The starting design is an 80-residue minibinder that rests against its target, a CAAX protease from Bacillota, mainly through its first and fourth helices. All structures and outcomes here are computed predictions, not measurements.

Target sequence: MVTDLSANNNIKKPTTFEEQIEILKARNMVISDVEKAKNILKRISYYRLSAYMLTLKENDRFYDGVSLEDVYNLYEFDKKLRNLLLGMLESIEITFRTHIAYLLAHKYGPIGYLDKNNFQNDQYHNDMILQINKEIDRSDELFIKHYKDKYKGIFPIWVAIEVTSFGLLSKIFSNMKNVDKKEIAESYYNIPYRYIESWLYVFSTIRNICAHYGRLYNRKLTITPRLDKKDKMKGINNNSIFSVLYIMGKVYLNKPAWESFVTNIKALIEEYENVDIKLMGFPAKWETLLRQVQ

Starting design: SPDNDQSYFEYMMIVFALDTFTLAQFKAKMIALAEKYKGDNQAAFEQAKADVEAAEDKGEVQEAMYDFLGEAFGPPDDDR

Predicted structure:
Amino acid sequence: MVTDLSANNNIKKPTTFEEQIEILKARNMVISDVEKAKNILKRISYYRLSAYMLTLKENDRFYDGVSLEDVYNLYEFDKKLRNLLLGMLESIEITFRTHIAYLLAHKYGPIGYLDKNNFQNDQYHNDMILQINKEIDRSDELFIKHYKDKYKGIFPIWVAIEVTSFGLLSKIFSNMKNVDKKEIAESYYNIPYRYIESWLYVFSTIRNICAHYGRLYNRKLTITPRLDKKDKMKGINNNSIFSVLYIMGKVYLNKPAWESFVTNIKALIEEYENVDIKLMGFPAKWETLLRQVQ
Amino acid sequence: SPDNDQSYFEYMMIVFALDTFTLAQFKAKMIALAEKYKGDNQAAFEQAKADVEAAEDKGEVQEAMYDFLGEAFGPPDDDR
């Protein structure tokens, strides 16, 4: 298929599945079962699979013994990892919607979020309101239609917050008054709010990667979570996916479900023998670190 | 403290726009932030500037700024 999207206006011609196999063989990939290889390529484009080849080759030549099945196994591992993270991120997002809506409603009233004086920066508040209104206008959800019909388009915060993305939610939290951010972070987590707002934005970026089928395996984060010195001294690298798992554990309130999540991560790693978890920043005692984070 | 709160708020606003900057632009934004909020702590600013200039990626810039925001104004635990 397409092999190099960086070639500006000199876009390469498409390749057949057979041609893709010959390219991979020429680069030292072991392909013993051509029909199985073609079936993989028919389901997962060459371009998408190429993201999972990076750790298996040097100078565009695969290490000896590397097969397409090895690449496929990394792809499948990463797909399952994304699904585990999406479940956790959904729970965390919904919980923070609840925290924010509850505080704003009880402190400033049902529509107090419309008052810029309840927030830190007027321009960011205006941007928030514009984004909420845009999502309300385009929504087909029954609860939105109910408020349009019954309440003449007046939306209390607990309804309005439901149309926010995780990214917008993190920006709303950051623009709240510092005393209000502190109240949420301390009362629910006993964690300084500045860590919480760092982590919410990290979670939103990871959720977007997962939802858009991005590669987590061997990913170096560009938006990194703030870690305190004690956590850094435990060997946690804040540019790694492991740091995201670790801080999820700090804010995930359902402790039995957290234990199940760690067990599922362990089982996933054991299922895929060619996965190198050090490339995701997992330290030697990663299971203990995750189980004891709470 | 209000200066710690405002400096971190502005830090987060820059981070929210991180993808719109090159590494060089991101460095410039963060050095300017550190200079704006250095107060009497010229040594902390000089260290942050050096660390930001030496950073090889945006993640390392963020780490340099976390060190600055922590050292210049103390740990965030003081914010109640």
């Amino acid at each position: 298929m397409v092999t190099d999207l960086s070639a500006n206006n000199n876009i390469k011609k498409p390749t057949t599945f057979e041609e893709q196999i010959e390219i991979l063989k020429a680069r030292n990939m072991v392909i013993s079962d051509v029909e199985k290889a073609k079936n993989i390529l028919k389901r997962i484009s060459y371009y998408r699979l190429s993201a999972y080849m990076l750790t298996l080759k040097e100078n565009d030549r695969f290490y000896d013994g590397v097969s397409l099945e090895d690449v496929y196994n990394l792809y499948e591992f990463d797909k399952k990892l994304r699904n585990l993270l999406l479940g956790m991120l959904e729970s965390i997002e919904i919980t923070f919607r609840t925290h924010i809506a509850y505080l704003l409603a009880h402190k400033y009233g049902p529509i107090g979020y419309l008052d810029k004086n309840n927030f830190q920066n007027d321009q960011y508040h205006n941007d928030m309101i514009l984004q909420i209104n845009k999502e309300i206008d385009r929504s087909d959800e029954l609860f939105i239609k109910h408020y349009k019909d019954k309440y003449k388009g007046i939306f209390p915060i607990w309804v309005a917050i439901e149309v926010t993305s995780f990214g917008l939610l993190s920006k709303i939290f950051s623009n709240m008054k510092n005393v209000d951010k502190k109240e949420i972070a301390e009362s629910y987590y006993n964690i300084p709010y500045r860590y919480i707002e760092s982590w919410l934005y990290v979670f939103s970026t990871i959720r977007n990667i997962c939802a858009h089928y991005g590669r987590l395996y061997n990913r170096k984060l560009t938006i990194t979570p703030r870690l305190d010195k004690k956590d850094k001294m435990k060997g946690i690298n804040n540019n790694s996916i492991f740091s995201v798992l670790y801080i999820m554990g700090k804010v995930y309130l359902n402790k039995p479900a957290w234990e199940s999540f760690v067990t599922n991560i362990k089982a996933l790693i054991e299922e895929y023998e060619n996965v190198d978890i050090k490339l995701m920043g997992f330290p030697a005692k990663w299971e203990t670190l995750l189980r004891q984070v709470q | 403290s209000p200066d710690n709160d405002q400096s971190y708020f502005e830090y987060m606003m820059i981070v929210f726009a991180l993808d719109t900057f090159t590494l060089a632009q991101f460095k410039a934004k963060m050095i300017a932030l550190a200079e704006k909020y250095k107060g009497d702590n010229q040594a902390a600013f000089e260290q942050a500037k050096a660390d930001v200039e030496a950073a090889e990626d945006k993640g390392e810039v963020q780490e340099a700024m976390y060190d600055f925001l922590g050292e210049a104004f103390g740990p965030p635990d003081d914010d109640r």

Binder helix 1 runs from the target's Arg194, which pairs with binder Asp5, to its Tyr201 and Ile223. Helix 4 follows the target loop from Thr222 to Arg226 and forms salt bridges with target Lys232. Each variant is made from the best design so far, the incumbent, and compared with it.

Problem: Binder Gly59, in helix 4, only grazes target Thr222 and Thr224. What happens with Gly59 to Asn?

Solution: The variant scores below the incumbent, so glycine stays. Asn59 hydrogen-bonds to target Thr224 and touches Asn239, but binder Asp67 loses its salt bridge to target Lys232. Fitting a side chain here may disturb the seating of the helix.

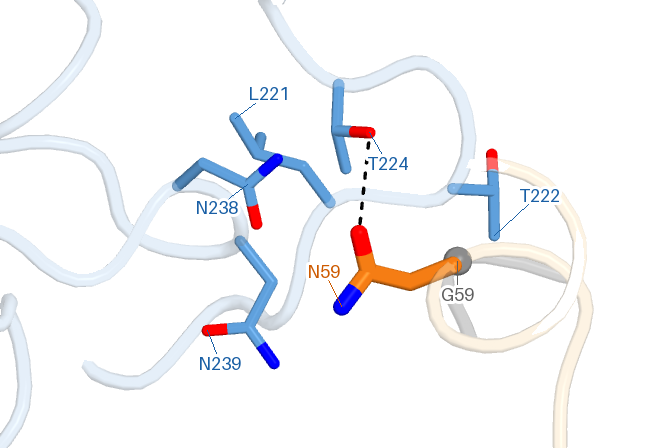
Gly59 to Asn near target Thr222, Thr224 and Asn239, with the old residue gray, the new orange and the target's residues blue. Only one of the repeated predictions is pictured each time, with dashes for its possible hydrogen bonds; some don't hold up in repeat predictions, and the text doesn't count them.

Problem: Binder Phe16 lies against target Lys171, Ser174 and Tyr201, while binder Gln62 hydrogen-bonds to target Thr222 and Thr224. How do Phe16 to Tyr and Gln62 to Asn fare together?

Solution: The calculation disfavors the pair, and neither is kept. Tyr16 adds hydrogen bonds to target Ser174 and the Ser170 backbone, but Asn62 holds only the Thr222 backbone. The shorter amide probably cannot reach Thr224, though either edit could be responsible.

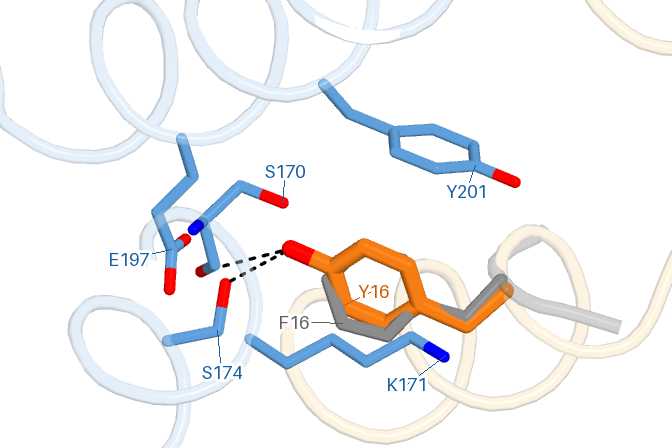
Phe16 to Tyr beside target Ser170, Lys171, Ser174 and Tyr201.

Problem: Binder Met12, in helix 1, nestles against target Glu197 and Ser198. What does Met12 to Tyr do?

Solution: It scores far below the incumbent and is dropped. The variant cannot be placed reliably, so there are no contacts to read. Perhaps a rigid ring cannot fit where flexible methionine does.

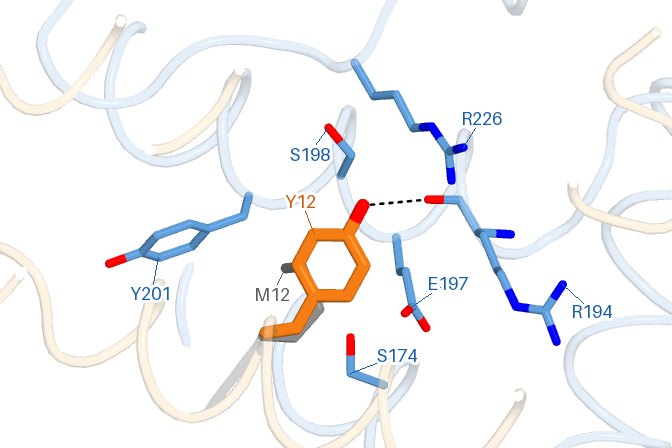
Met12 to Tyr near target Glu197, Ser198 and Tyr201.

Problem: Next door, binder Met13 leans on target Tyr124. What follows from Met13 to Gln?

Solution: The calculation favors this variant, which becomes the incumbent. Gln13 keeps the Tyr124 contact and adds a hydrogen bond to target Ser174. An amide of similar length seems to suit this partly polar spot.

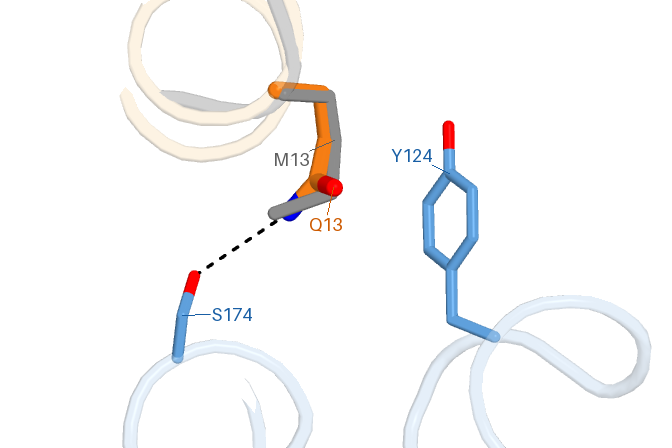
Met13 to Gln with target Tyr124 and Ser174.

Problem: Binder Tyr8, in helix 1, contacts target Arg194, Glu197 and Arg226 and hydrogen-bonds to the Arg194 backbone. Where does Tyr8 to Lys land?

Solution: Far below the incumbent, which stands. Lys8 brings a positive charge close to target Arg194, and binder Asp5 loses its salbridge partner, that same arginine. Repulsion and the loss of the ring's broad surface probably both contribute.

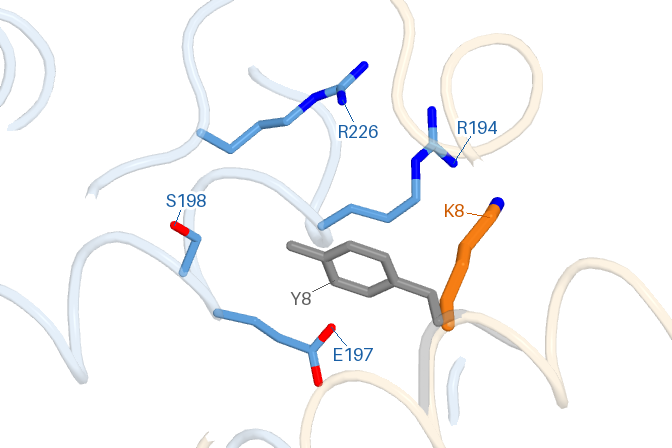
Tyr8 to Lys among target Arg194, Glu197 and Arg226.

Problem: Binder Asn4, early in helix 1, just brushes target Arg194. What comes of Asn4 to Tyr?

Solution: The variant scores about level with the incumbent, and Asn4 remains. Tyr4 rests on target Arg194 and hydrogen-bonds to Arg226. The contacts do not explain why these additions bring no gain.

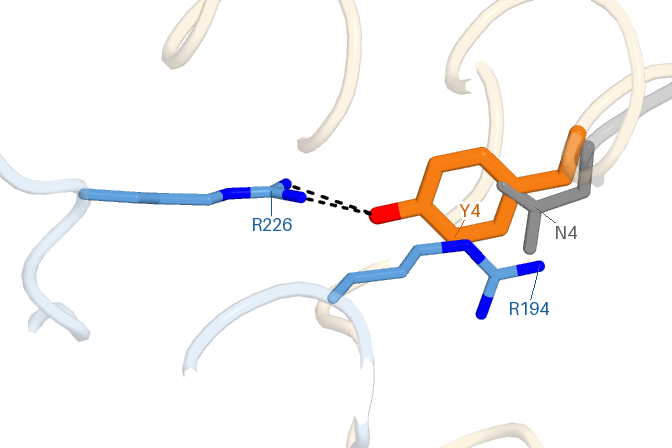
Asn4 to Tyr beside target Arg194 and Arg226.

Problem: Binder Glu63, in helix 4, has a salt bridge to target Lys232 and a hydrogen bond to Asn238. Binder Asp77, in a loop, scarcely reaches target Pro192. What about Glu63 to Trp with Asp77 to Trp?

Solution: This variant is disfavored by the calculation and set aside. Trp77 lies against target Pro192 and Tyr195, while Trp63 touches Asn238 but makes neither polar link. That loss may outweigh the added nonpolar contact, although the edits are not tested separately.

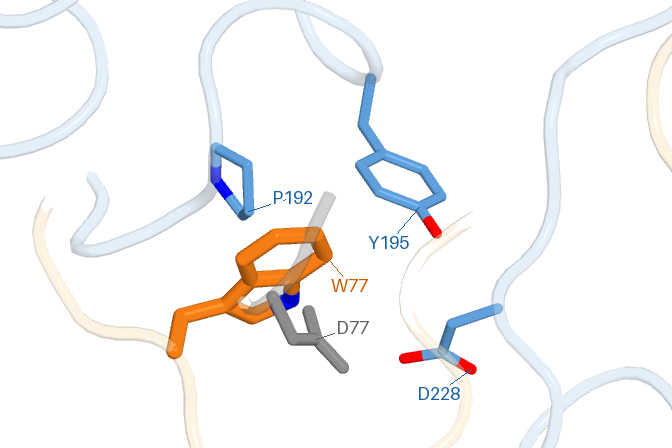
Asp77 to Trp near target Pro192, Tyr195 and Asp228.

Problem: Binder Asp5, in helix 1, touches target Asn178, hydrogen-bonds to Tyr193 and forms a salt bridge with Arg194. How does Asp5 to Asn compare?

Solution: The calculation strongly disfavors it, so aspartate stays. Asn5 makes only a hydrogen bond to target Arg194, and binder Pro76 parts from target Pro192 and Tyr195. Since the two side chains are nearly the same size, the missing charge is the likely cause.

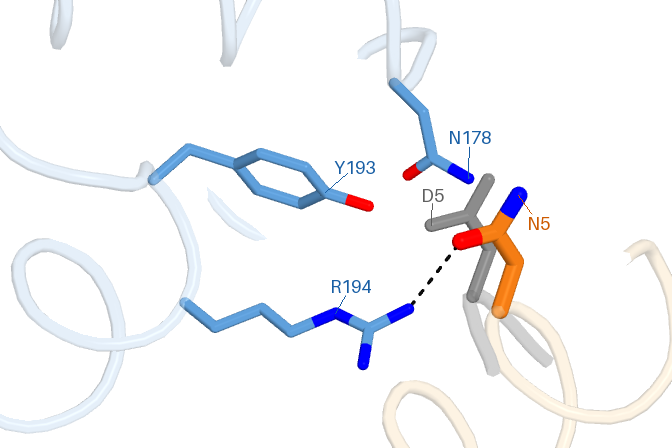
Asp5 to Asn with target Asn178, Tyr193 and Arg194.

Problem: Binder Asp5 still meets target Asn178, Tyr193 and Arg194, whereas binder Glu71, in helix 4, has no lasting target partner. What results from Asp5 to Leu plus Glu71 to Trp?

Solution: The pair scores far below the incumbent and is discarded. No dependable arrangement of the complex emerges. Leucine cannot supply aspartate's polar bonds, which would fit the asparagine result, but Trp71 may contribute too.

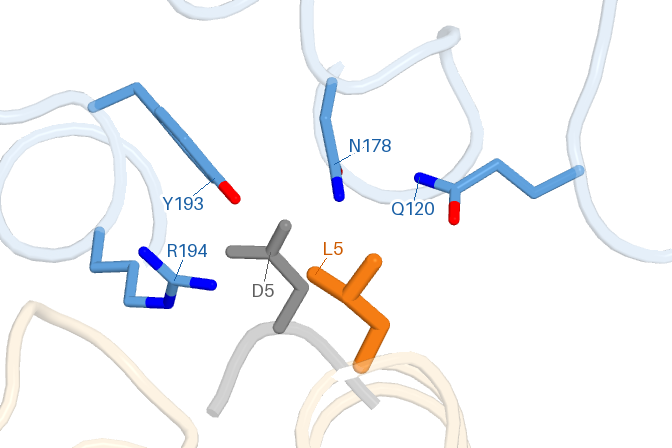
Asp5 to Leu near target Asn178, Tyr193 and Arg194.

Problem: Binder Tyr66, in helix 4, hydrogen-bonds to the backbone of target Thr224 and lies along Pro225 and Arg226. Binder Pro75, in a loop, makes no consistent target contact. How do Tyr66 to Glu and Pro75 to Val fare?

Solution: They are strongly disfavored, leaving the incumbent in place. Glu66 retains only the Arg226 contact, Val75 finds no stable partner, and the binder shifts on the target. Tyrosine may anchor helix 4, though replacing proline could also alter the binder's loop.

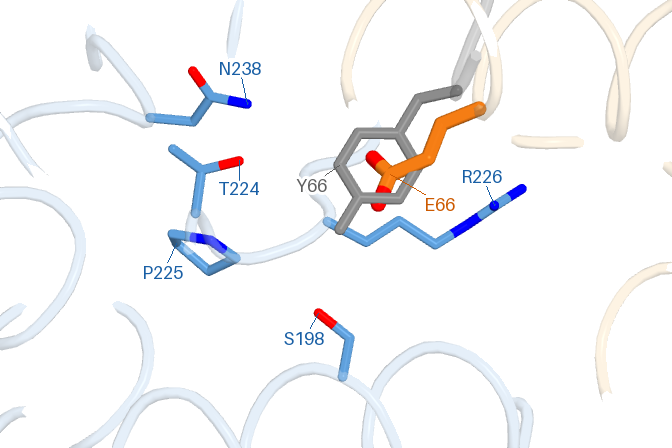
Tyr66 to Glu beside target Thr224, Pro225 and Arg226.

Problem: Binder Tyr8 sits among target Arg194, Glu197 and Arg226, and binder Lys58, in helix 4, skims target Thr222. What happens with Tyr8 to Trp and Lys58 to Phe?

Solution: The variant scores above the incumbent, and both edits carry forward. Trp8 extends its contacts to target Tyr193 and Ser198 and hydrogen-bonds to Glu197, while Phe58 settles against Thr222. Binder Gln13 loses its bond to target Ser174, and binder Pro76 its contacts with target Pro192 and Tyr195. Broader aromatic contact plausibly outweighs these losses, but neither edit can claim the credit alone.

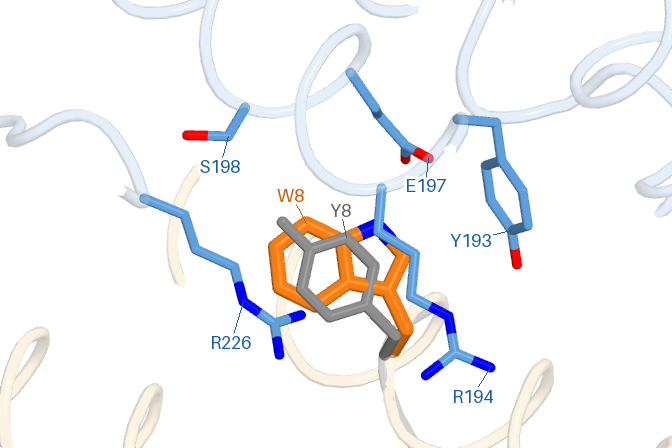
Tyr8 to Trp among target Tyr193, Arg194, Glu197, Ser198 and Arg226.

Problem: Binder Phe58 now rests on target Thr222. What does Phe58 to Trp do?

Solution: The calculation has no clear preference, so Phe58 is retained. Trp58 touches the same threonine, and binder Gln13 regains its bond to target Ser174. The larger ring apparently finds little more to cover.

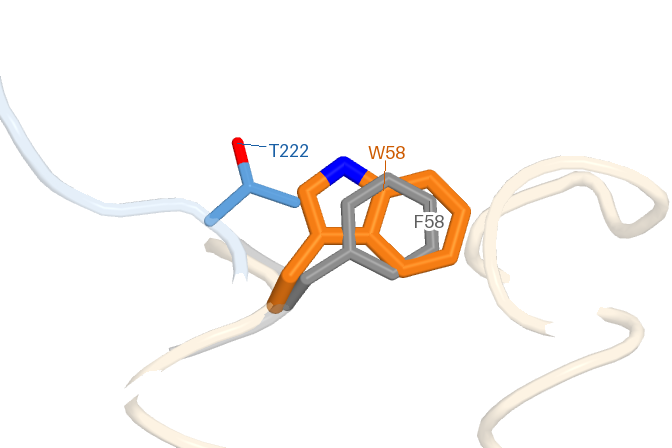
Phe58 to Trp against target Thr222.

Problem: Binder Asp5 bonds with target Asn178, Tyr193 and Arg194, and binder Met12 touches target Glu197. Where do Asp5 to Glu and Met12 to Lys leave the design?

Solution: It scores far below the incumbent, and both edits are dropped. Glu5 keeps only a hydrogen bond to target Asn178. Lys12 forms a salt bridge with target Glu197 and bonds to the Ser174 backbone, but sits near the target's positive Lys181 and Arg194. An overlong acid, charge repulsion or both may be at fault.

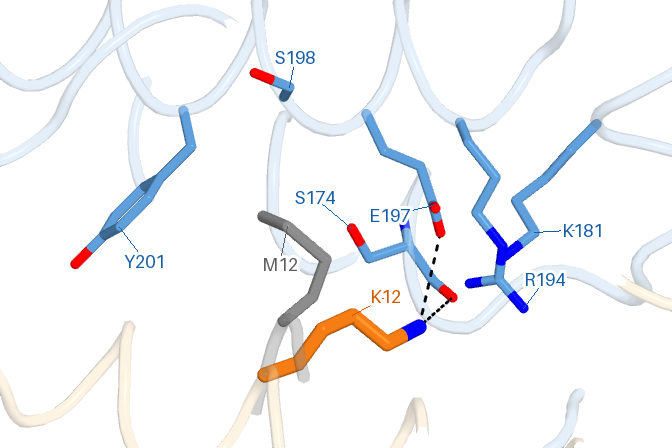
Met12 to Lys among target Ser174, Lys181, Arg194 and Glu197.

Problem: Binder Leu18, in helix 1, contacts target Thr222 and Ile223, while binder Gly70, in helix 4, hardly meets target Arg226. What about Leu18 to Trp with Gly70 to Asp?

Solution: The calculation favors the pair, making this variant the incumbent. Trp18 keeps leucine's partners and also rests against target Tyr201, hydrogen-bonding to it. Asp70 forms a salt bridge with target Arg226, and binder Glu60 gains one with target Lys220. Both the ring's reach and the charge pairing may help, in unknown shares.

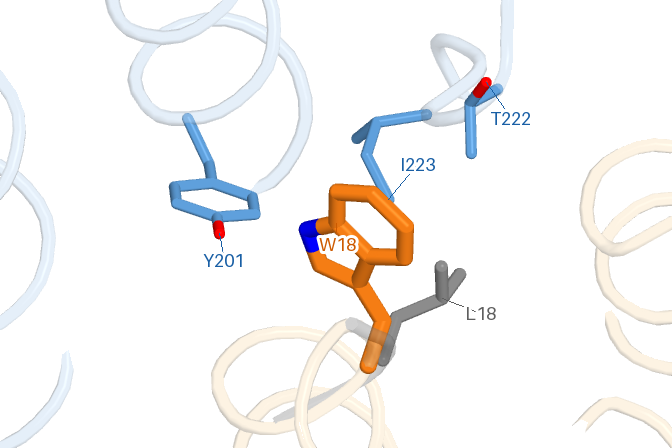
Leu18 to Trp beside target Tyr201, Thr222 and Ile223.

That incumbent is the best design overall, scoring far above the start with a confidently predicted interface. It carries Met13 to Gln, Tyr8 to Trp, Lys58 to Phe, Leu18 to Trp and Gly70 to Asp.

Final design: SPDNDQSWFEYMQIVFAWDTFTLAQFKAKMIALAEKYKGDNQAAFEQAKADVEAAEDFGEVQEAMYDFLDEAFGPPDDDR

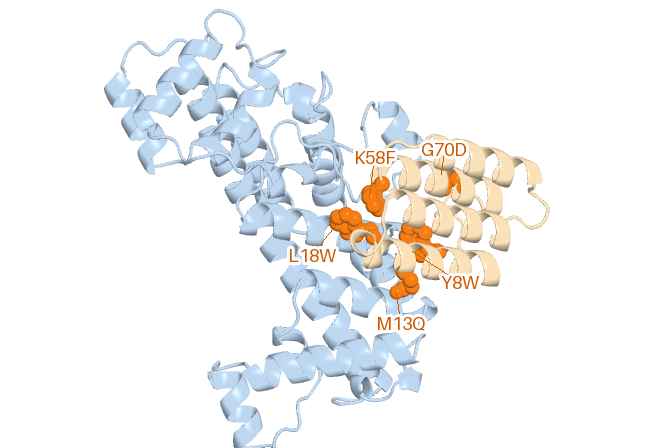
The whole final complex, with the target pale blue, the binder pale orange and side chains that differ from the start as orange spheres.

So what does this target want from a binder? On helix 1, the predictions favor a short acid at position 5 facing target Arg194, an aromatic ring at 8, flexible methionine at 12 and glutamine at 13 near target Ser174. Binder Val15, Phe16 and Trp18 supply nonpolar surface around target Tyr201. On helix 4, the favored design offers the target loop a ring at 58 and hydrogen bonds from Gln62 and Tyr66, while acids at 60, 63, 67 and 70 meet target Lys220, Lys232 and Arg226. The support for binder positions 16, 18, 62, 63, 66 and 70 comes from paired edits and is less certain.

The predictions argue against removing the charge at binder position 5, or placing lysine at 8, tyrosine at 12 or asparagine at 59. Extra bulk at 4, or beyond phenylalanine at 58, brings no predicted benefit.